# Antibody substitutions against a DUF4926 domain

An aspartate on a strand near the target's N-terminus accepts hydrogen bonds from three consecutive backbone positions of the starting antibody. The target is a DUF4926 domain-containing protein from the Terrabacteria group, and the binder is an Fv with heavy and light chains.

Target sequence: MKLYSDVILLCNLPEEGLYAGDIGTVVEQHHLEGLETGYSVEFFDLLGNTIAVATLPGSYLRSPTSADIPKVMILSEGSRP

Starting design: VH: DVQLQESGPGLVKPSQSLSLTCSVTGYSSARRIFENWIRQFPGNKLEWMGYILSGGFTFYNPSLKNRVSITRDTSKNQFFLKLNSVTAEDTARYYCTRVGNGLIYWGQGTLVTVSA VL: DIVMTQSQKFMSTSVGDRVSITCKASQNVRRYVAWYQQKPGQSPKLLIYSATKRYTGVPDRFTGSGSGTDFTLTINNMKSEDLADYFCQQIYNGVFTFGAGTKLELK

Structure prediction before any mutation:
């Protein structure tokens, strides 16, 4: 994952208000001895407000593809799954 | 404040490509930018054409059958629409938008006519 | 594609009235509906997002309601500057489809 690239979250993180399919931007890379590369990722709502910054292992993330369906970025509301 | 302006040819011949530029000016502190193209047909029907994410990845309306591309030049604070193989049904007013920091900015729209 | 249907193309109203504009989605879009106002010669302006949330600067006489498939934009105490076209849009997924619009006119 390159700095400032777009990424898709692969798992639910309900304590952060984040869910699988949420789109974010890599803002920092972390290399720790003996651990997989970690990434700080910033997530946005549909109006471009930051809803979370989370530090995640690379296995929680993937790059988007042309097969992905566009989604609104999710607001942190109680109606999320 | 942020201002958007569409520019490009107002008349395009059938089977050619339509190319538009959105120029963004004014002060903005927004870090996360989503930029869209939206068009409005005669009769007022609106259609979302696609967007480009802050990281540069693009999503397009599937109804445009891969005729559309959106690109960005961050050094010039511009983003672009290209629509290939146009027909008279592509005649519309084309709007660009930028989203960031809880705000959405619209251009004034530019009329593009597709005619022989 | 998700179809957004605004069954009334035109609505006649008077200043001071309460006006409700409806929009129906062809499938469940949860709360992911936006409402726009457009006056002649202007770009659309966002009024409501997430079905019920007012965009910055939108007067509180505009309210949105609904979830799932049935959505309503309500204008309380209609003012002359509210005469415009109104569009719903699903922002759930896919092509982010707009309704065909409802034009408010004076009686």
């Amino acid at each position: 994952m390159k700095l400032y690239s777009d990424v898709i979250l692969l798992c639910n993180l309900p304590e952060e208000g984040l869910y699988a399919g949420d789109i974010g931007t890599v803002v920092e890379q972390h290399h720790l001895e003996g651990l997989e590369t970690g990434y700080s990722v910033e997530f946005f709502d549909l109006l471009g407000n930051t809803i979370a910054v989370a530090t995640l292992p690379g296995s929680y993330l993937r790059s988007p593809t042309s097969a992905d369906i566009p989604k609104v970025m999710i607001l942190s509301e109680g109606s999320r799954p | 404040d942020v201002q958007l302006q569409e520019s490009g040819p107002g008349l395009v011949k059938p089977s050619q490509s339509l190319s538009l530029t959105c120029s963004v000016t004014g002060y903005s502190s927004a870090r996360r930018i989503f930029e869209n193209w939206i068009r409005q047909f005669p009769g007022n029907k609106l259609e979302w054409m696609g967007y480009i994410l802050s990281g540069g990845f693009t999503f397009y309306n599937p109804s445009l059958k891969n005729r559309v591309s959106i690109t960005r030049d961050t050094s010039k604070n511009q983003f672009f629409l290209k629509l290939n193989s146009v027909t008279a049904e592509d005649t519309a007013r084309y709007y660009c938008t930028r989203v960031g920091n809880g705000l959405i900015y619209w251009g004034q729209g530019t009329l593009v006519t597709v005619s022989a | 594609d998700i179809v957004m249907t605004q069954s009334q193309k035109f609505m006649s109203t008077s200043v001071g009235d309460r006006v409700s504009i409806t929009c129906k989605a062809s499938q469940n879009v949860r709360r992911y509906v936006a409402w726009y106002q457009q006056k002649p010669g202007q770009s659309p302006k966002l009024l409501i997002y997430s079905a019920t949330k007012r965009y910055t600067g939108v007067p509180d006489r505009f309210t949105g309601s609904g979830s799932g498939t049935d959505f309503t934009l309500t204008i309380n105490n209609m003012k002359s500057e509210d005469l415009a076209d109104y569009f719903c849009q699903q922002i759930y997924n896919g092509v982010f489809t707009f309704g065909a619009g409802t034009k408010l006119e004076l009686k």

Every structure and outcome here comes from a predictive model, and none has been checked by experiment. Numbering runs sequentially along each chain, without an antibody numbering scheme.

That aspartate is target Asp6, which meets heavy CDR-H2. Target Leu46 and Leu47 lie against residues from both chains, while target Glu42 and Glu77 form salt bridges. Each candidate is made from, and compared with, the current lead, initially the starting design.

## Heavy Phe57→Val and light Asn93→Val

What happens with valine at both heavy Phe57 in CDR-H2 and light Asn93 in CDR-L3?

Predicted affinity decreases, and the lead stands. Heavy Phe57 bonds to target Asp6 through its backbone and packs against Asp6, Pro64 and Thr65, whereas light Asn93 only grazes target Ile69, Pro70 and Lys71. The candidate has no reliable modelled pose. Losing the ring is a plausible cause, but the two effects cannot be separated.

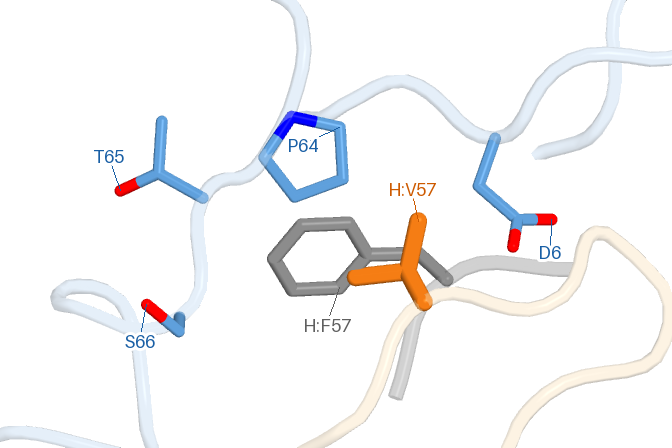
Heavy Phe57→Val near target Asp6, Pro64 and Thr65, with the old side chain gray, the new one orange and target residues blue. In every panel, a dashed line is a polar contact in that particular model; the description keeps to bonds found in a majority of the models.

## Light Tyr49→Trp

How does tryptophan fare in place of the framework residue light Tyr49?

The calculation favors it, and it is carried into a new lead. Tyrosine packs against target Leu47; tryptophan keeps that contact and reaches Asp45 too. Its broader ring probably covers more of this loop, although light Tyr32 loses its contact with target Ile74.

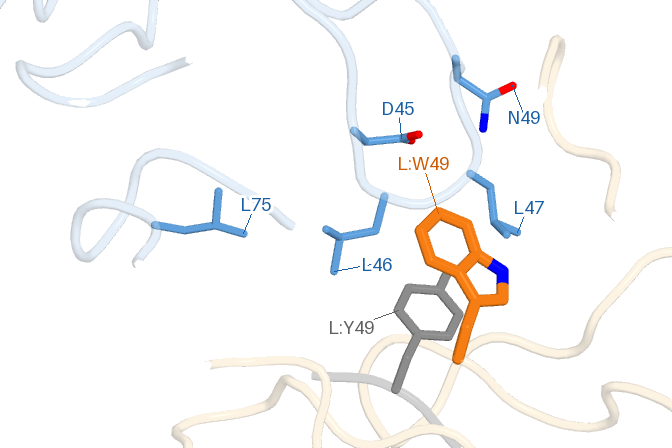
Light Tyr49→Trp beside target Asp45, Leu46 and Leu47.

## Heavy Gly55→Leu and light Tyr32→Phe

What follows from pairing heavy Gly55→Leu in CDR-H2 with light Tyr32→Phe in CDR-L1?

This candidate scores far below the current lead and is dropped. In the lead, the backbone of heavy Gly55 bonds to target Asp6, and light Tyr32 rests on target Leu75. No dependable pose emerges afterward. Leucine could crowd or distort the glycine turn, though this pair alone cannot assign blame.

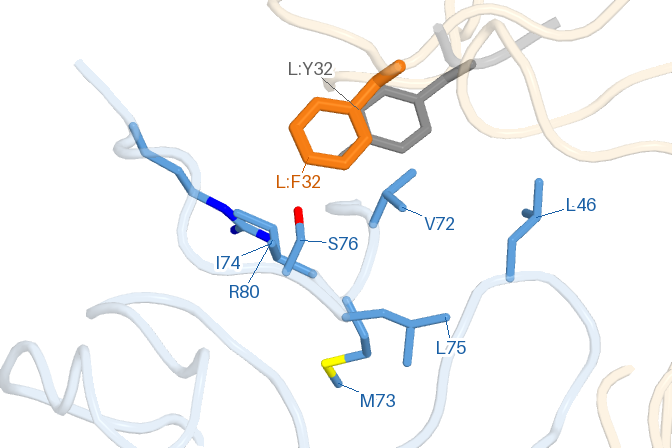
Light Tyr32→Phe near target Met73, Ile74 and Leu75.

## Heavy Ser29→Tyr and light Arg31→Asn

What do heavy Ser29→Tyr in CDR-H1 and light Arg31→Asn in CDR-L1 do together?

They are predicted to be deleterious, so neither is kept. Heavy position 29 makes no consistent contact with either side chain. Light Arg31, which in this lead lies against target Arg80 and Pro81 and bonds to the Pro81 backbone, gives way to an asparagine that merely brushes Ser79. Heavy Ser54 also loses its bond to target Thr25. Arginine's reach may matter, but it is not tested alone.

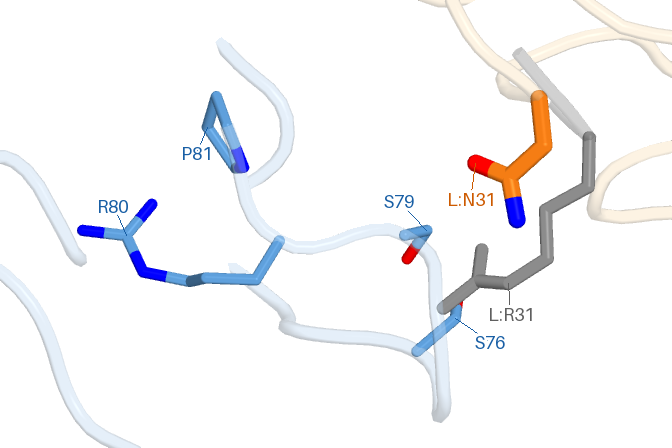
Light Arg31→Asn near target Ser79, Arg80 and Pro81.

## Heavy Tyr51→Ile and Ser54→Lys

How does CDR-H2 respond to heavy Tyr51→Ile combined with Ser54→Lys?

Predicted affinity increases, and both substitutions enter the lead. Heavy Tyr51 only skims target Met73, and isoleucine has no stable contact. Heavy Lys54 trades serine's hydrogen bond to target Thr25 for packing on Thr25 and Phe44, presumably through its long hydrocarbon stem.

Nearby, heavy Ile33 gains target Phe44 and Gly48, heavy Phe34 gains target Leu46, and heavy Arg32 leaves target Phe44. The benefit may come from this wider repacking and belongs to the pair.

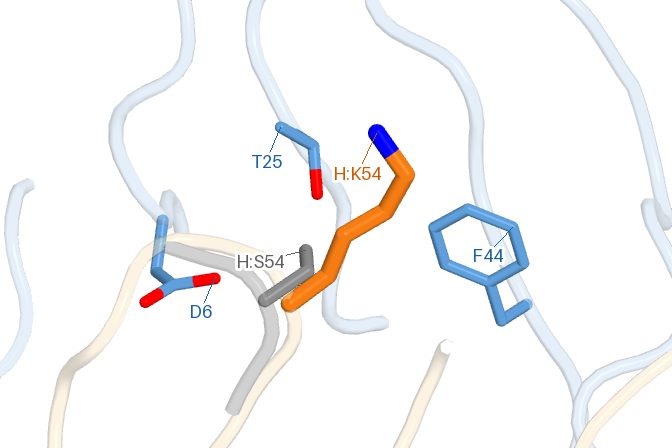
Heavy Ser54→Lys beside target Asp6, Thr25 and Phe44.

## Heavy Phe57→Ile and light Tyr92→Arg

What is the effect of heavy Phe57→Ile in CDR-H2 alongside light Tyr92→Arg in CDR-L3?

The calculation strongly disfavors them, leaving the lead unchanged. The candidate removes one ring from target Asp6, Pro64 and Thr65 and another from target Ile74, and it cannot be placed with confidence. A branched side chain may cover proline less well, and a charge may suit isoleucine poorly. Either could be responsible.

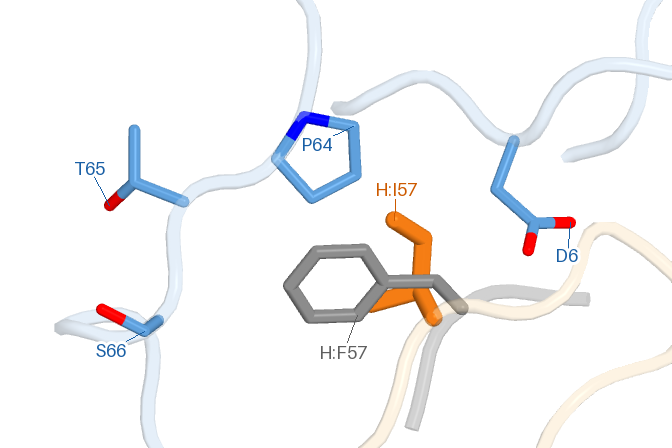
Heavy Phe57→Ile near target Asp6, Pro64 and Thr65.

## Heavy Gly56→Val

What does heavy Gly56→Val do by itself in CDR-H2?

Predicted affinity decreases sharply, and glycine stays. Heavy Gly56 supplies one of the backbone bonds to target Asp6, and with valine the model finds no convincing pose. Glycine adopts backbone angles that valine resists, so the turn probably needs that freedom, or simply has no room.

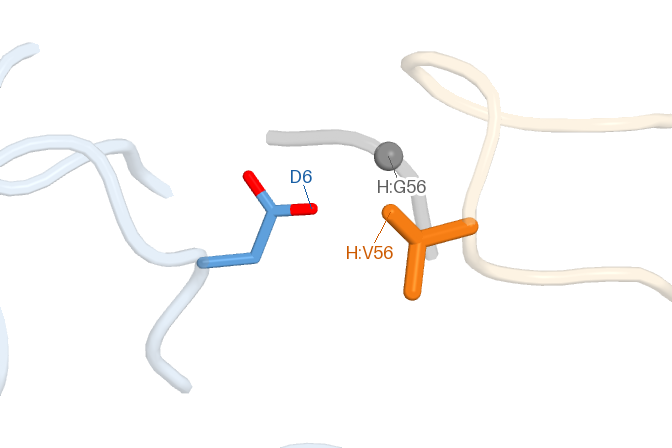
Heavy Gly56→Val next to target Asp6.

## Heavy Phe34→Leu

What if leucine replaces heavy Phe34 in CDR-H1?

It scores below the current lead and is set aside. Phenylalanine touches target Leu46 and Met73, while leucine holds only Leu46. The backbone bond between heavy Asn101 and target Gly48 also disappears, as does light Asn93's contact with target Lys71. Leucine seems to fill this space less completely.

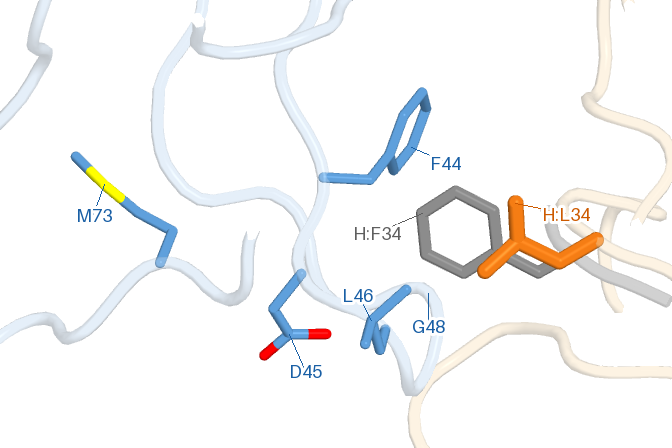
Heavy Phe34→Leu among target Phe44, Leu46 and Met73.

## Heavy Phe34→Val

How does heavy Phe34→Val compare at the same CDR-H1 position?

Valine is predicted to be strongly deleterious and is not adopted. The ring's contacts with target Leu46 and Met73 give way to a complex with no trustworthy pose. Short and branched next to the backbone, valine probably leaves a larger gap than leucine.

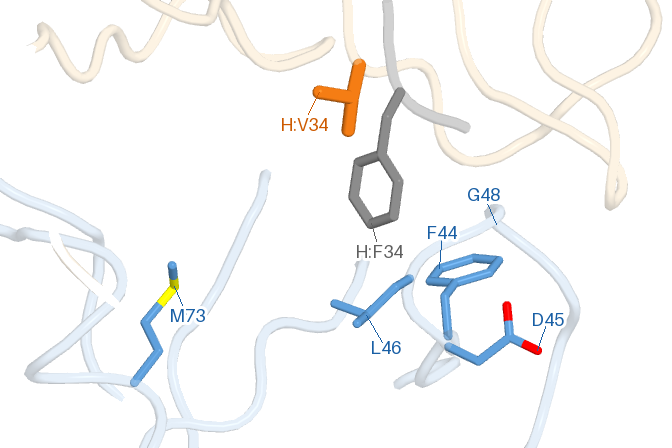
Heavy Phe34→Val among target Phe44, Leu46 and Met73.

## Light Tyr32→Phe

What happens when light Tyr32→Phe in CDR-L1 is made alone?

It is predicted to be neutral, and the lead keeps tyrosine. Here light Tyr32 packs on target Ile74, Glu77 and Gly78 and bonds to their backbone; phenylalanine retains only the Ile74 packing. The hydroxyl therefore appears dispensable. This points to heavy Gly55→Leu as the likelier problem in the earlier pair, although the lead has since changed.

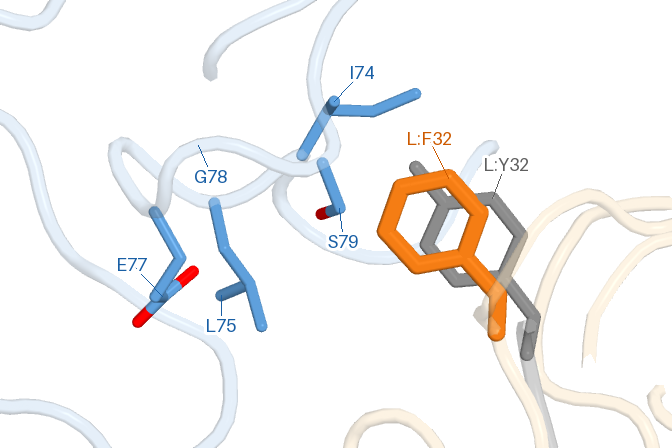
Light Tyr32→Phe beside target Ile74, Glu77 and Gly78.

## Heavy Ile33→Gln

How does glutamine perform in place of heavy Ile33 in CDR-H1?

The calculation disfavors it, so isoleucine remains. Isoleucine lies against target Phe44 and Gly48, where glutamine makes no lasting contact. Heavy Arg31 also loses its salt bridge to target Glu42, and heavy Phe34 loses target Leu46. A polar amide probably suits this nonpolar patch poorly, unsettling its neighbors.

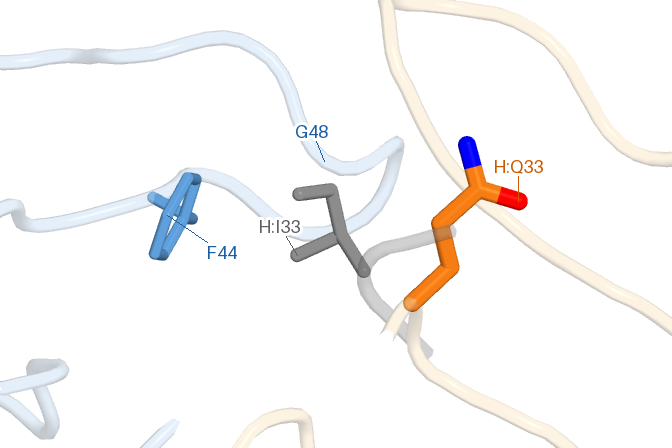
Heavy Ile33→Gln near target Phe44 and Gly48.

## Heavy Gly55→Glu and light Trp49→Asp

What comes of two acidic substitutions, heavy Gly55→Glu in CDR-H2 and light Trp49→Asp in the framework?

Predicted affinity decreases steeply, and both are discarded. In the lead, heavy Gly55 bonds to target Asp6, and light Trp49 covers target Asp45, Leu46 and Leu47. The candidate yields no credible pose. Each substitution would put negative charge near a target aspartate, so repulsion is plausible at either site, as is the loss of a glycine or a ring.

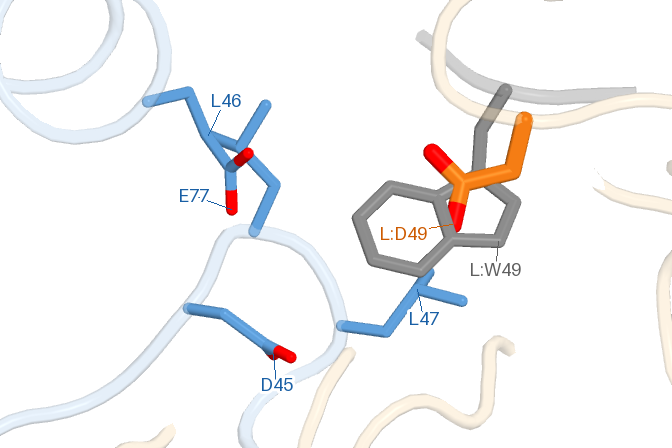
Light Trp49→Asp, laid onto the earlier design's pose, near target Asp45, Leu46 and Leu47.

## Heavy Arg31→His and light Trp49→Phe

Where does heavy Arg31→His in CDR-H1, together with light Trp49→Phe in the framework, leave the design?

The candidate scores about level with the current lead, which is retained. Histidine gives up arginine's salt bridge to target Glu42, but heavy Lys54 forms one instead, perhaps compensating. Light Phe49 keeps target Leu47 while losing Asp45 and Leu46. The contacts do not explain why that smaller footprint brings no net cost.

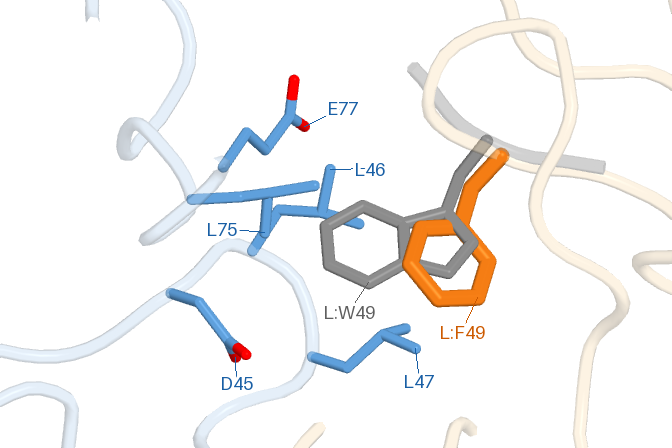
Light Trp49→Phe beside target Asp45, Leu46 and Leu47.

## Heavy Phe34→Trp and light Phe96→Ile

What results from heavy Phe34→Trp in CDR-H1 with light Phe96→Ile in CDR-L3?

The combination is predicted to be deleterious and goes no further. Heavy Trp34 keeps target Leu46 and exchanges Met73 for Phe44 and Asp45, while heavy Arg31 gains a bond to target Thr50. Light Ile96, however, loses phenylalanine's packing on target Pro70 and Ile74. That loss may outweigh the gains, but tryptophan's own effect remains unknown.

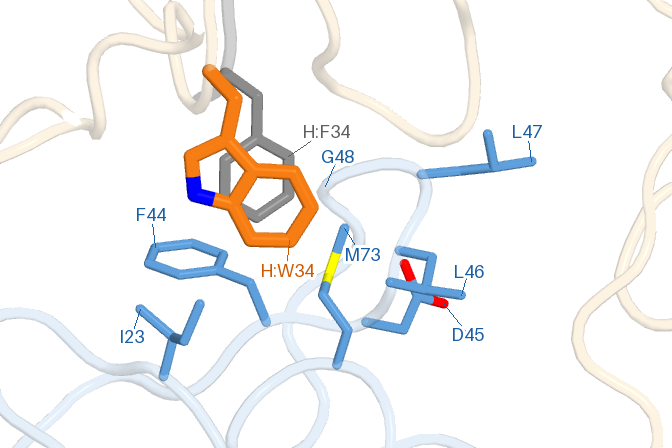
Heavy Phe34→Trp among target Phe44, Asp45, Leu46 and Met73.

## Heavy Ile33→Val and Asn101→Asp

How do heavy Ile33→Val in CDR-H1 and heavy Asn101→Asp in CDR-H3 fare together?

They are predicted to be beneficial, and both join the lead. Valine preserves the nonpolar packing on target Phe44 and Gly48, and aspartate preserves the backbone bond to Gly48. Heavy Arg31 gains a hydrogen bond to target Thr50, while light Trp49 loses target Leu46. These modest shifts do not clearly explain the gain or tie it to either substitution.

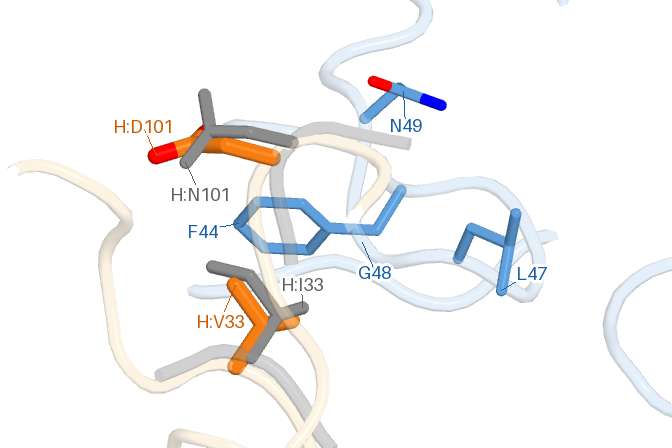
Heavy Ile33→Val and Asn101→Asp near target Phe44, Leu47, Gly48 and Asn49.

## Heavy Phe34→Ile

What does isoleucine do in place of heavy Phe34 in CDR-H1?

It scores far below the current lead, so phenylalanine stays. The ring now spans target Phe44, Leu46 and Gly48, but isoleucine touches only Phe44. Heavy Arg31 loses target Glu42 and Thr50, and heavy Val33 loses target Phe44. Isoleucine and valine both cost more than leucine, suggesting that branching beside the backbone fits especially badly here.

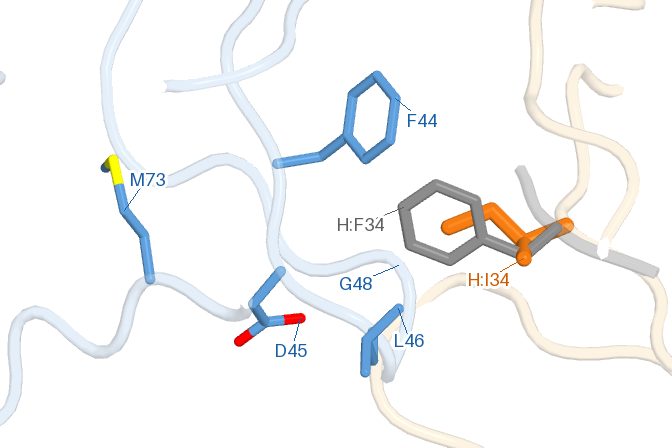
Heavy Phe34→Ile among target Phe44, Leu46 and Gly48.

## The resulting design

The best design carries heavy Ile33→Val, Tyr51→Ile, Ser54→Lys and Asn101→Asp, plus light Tyr49→Trp. It scores far above the start, and its predicted interface is moderately confident.

Final sequence: VH: DVQLQESGPGLVKPSQSLSLTCSVTGYSSARRVFENWIRQFPGNKLEWMGIILKGGFTFYNPSLKNRVSITRDTSKNQFFLKLNSVTAEDTARYYCTRVGDGLIYWGQGTLVTVSA VL: DIVMTQSQKFMSTSVGDRVSITCKASQNVRRYVAWYQQKPGQSPKLLIWSATKRYTGVPDRFTGSGSGTDFTLTINNMKSEDLADYFCQQIYNGVFTFGAGTKLELK

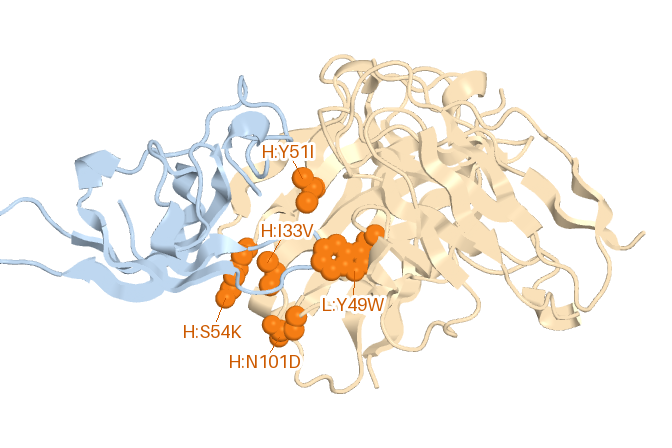
The whole final complex, with the target pale blue, the binder pale orange and side chains that differ from the start as orange spheres.

## What this target wants

At target Asp6, the predictions favor backbone hydrogen bonds from a glycine turn. Heavy Gly56 has direct support, while heavy Gly55 and the Phe57 ring over target Pro64 are supported only by paired substitutions.

Along target Phe44 to Gly48, they favor nonpolar cover: phenylalanine at heavy 34, valine or isoleucine at heavy 33, and an aromatic at light 49, where tryptophan scores above tyrosine. CDR-H3 adds backbone bonds to target Leu47, Gly48 and Asn49.

Around this core, the favored designs keep a positive side chain near target Glu42, from heavy Arg31 or Lys54, and rings near target Pro70 and Ile74. The hydroxyl of light Tyr32 appears optional.

The calculations argue against bulk in the glycine turn, aliphatic replacements for heavy Phe34 and a polar amide at heavy 33. Less certainly, they also disfavor acidic side chains facing target Asp6 or Asp45.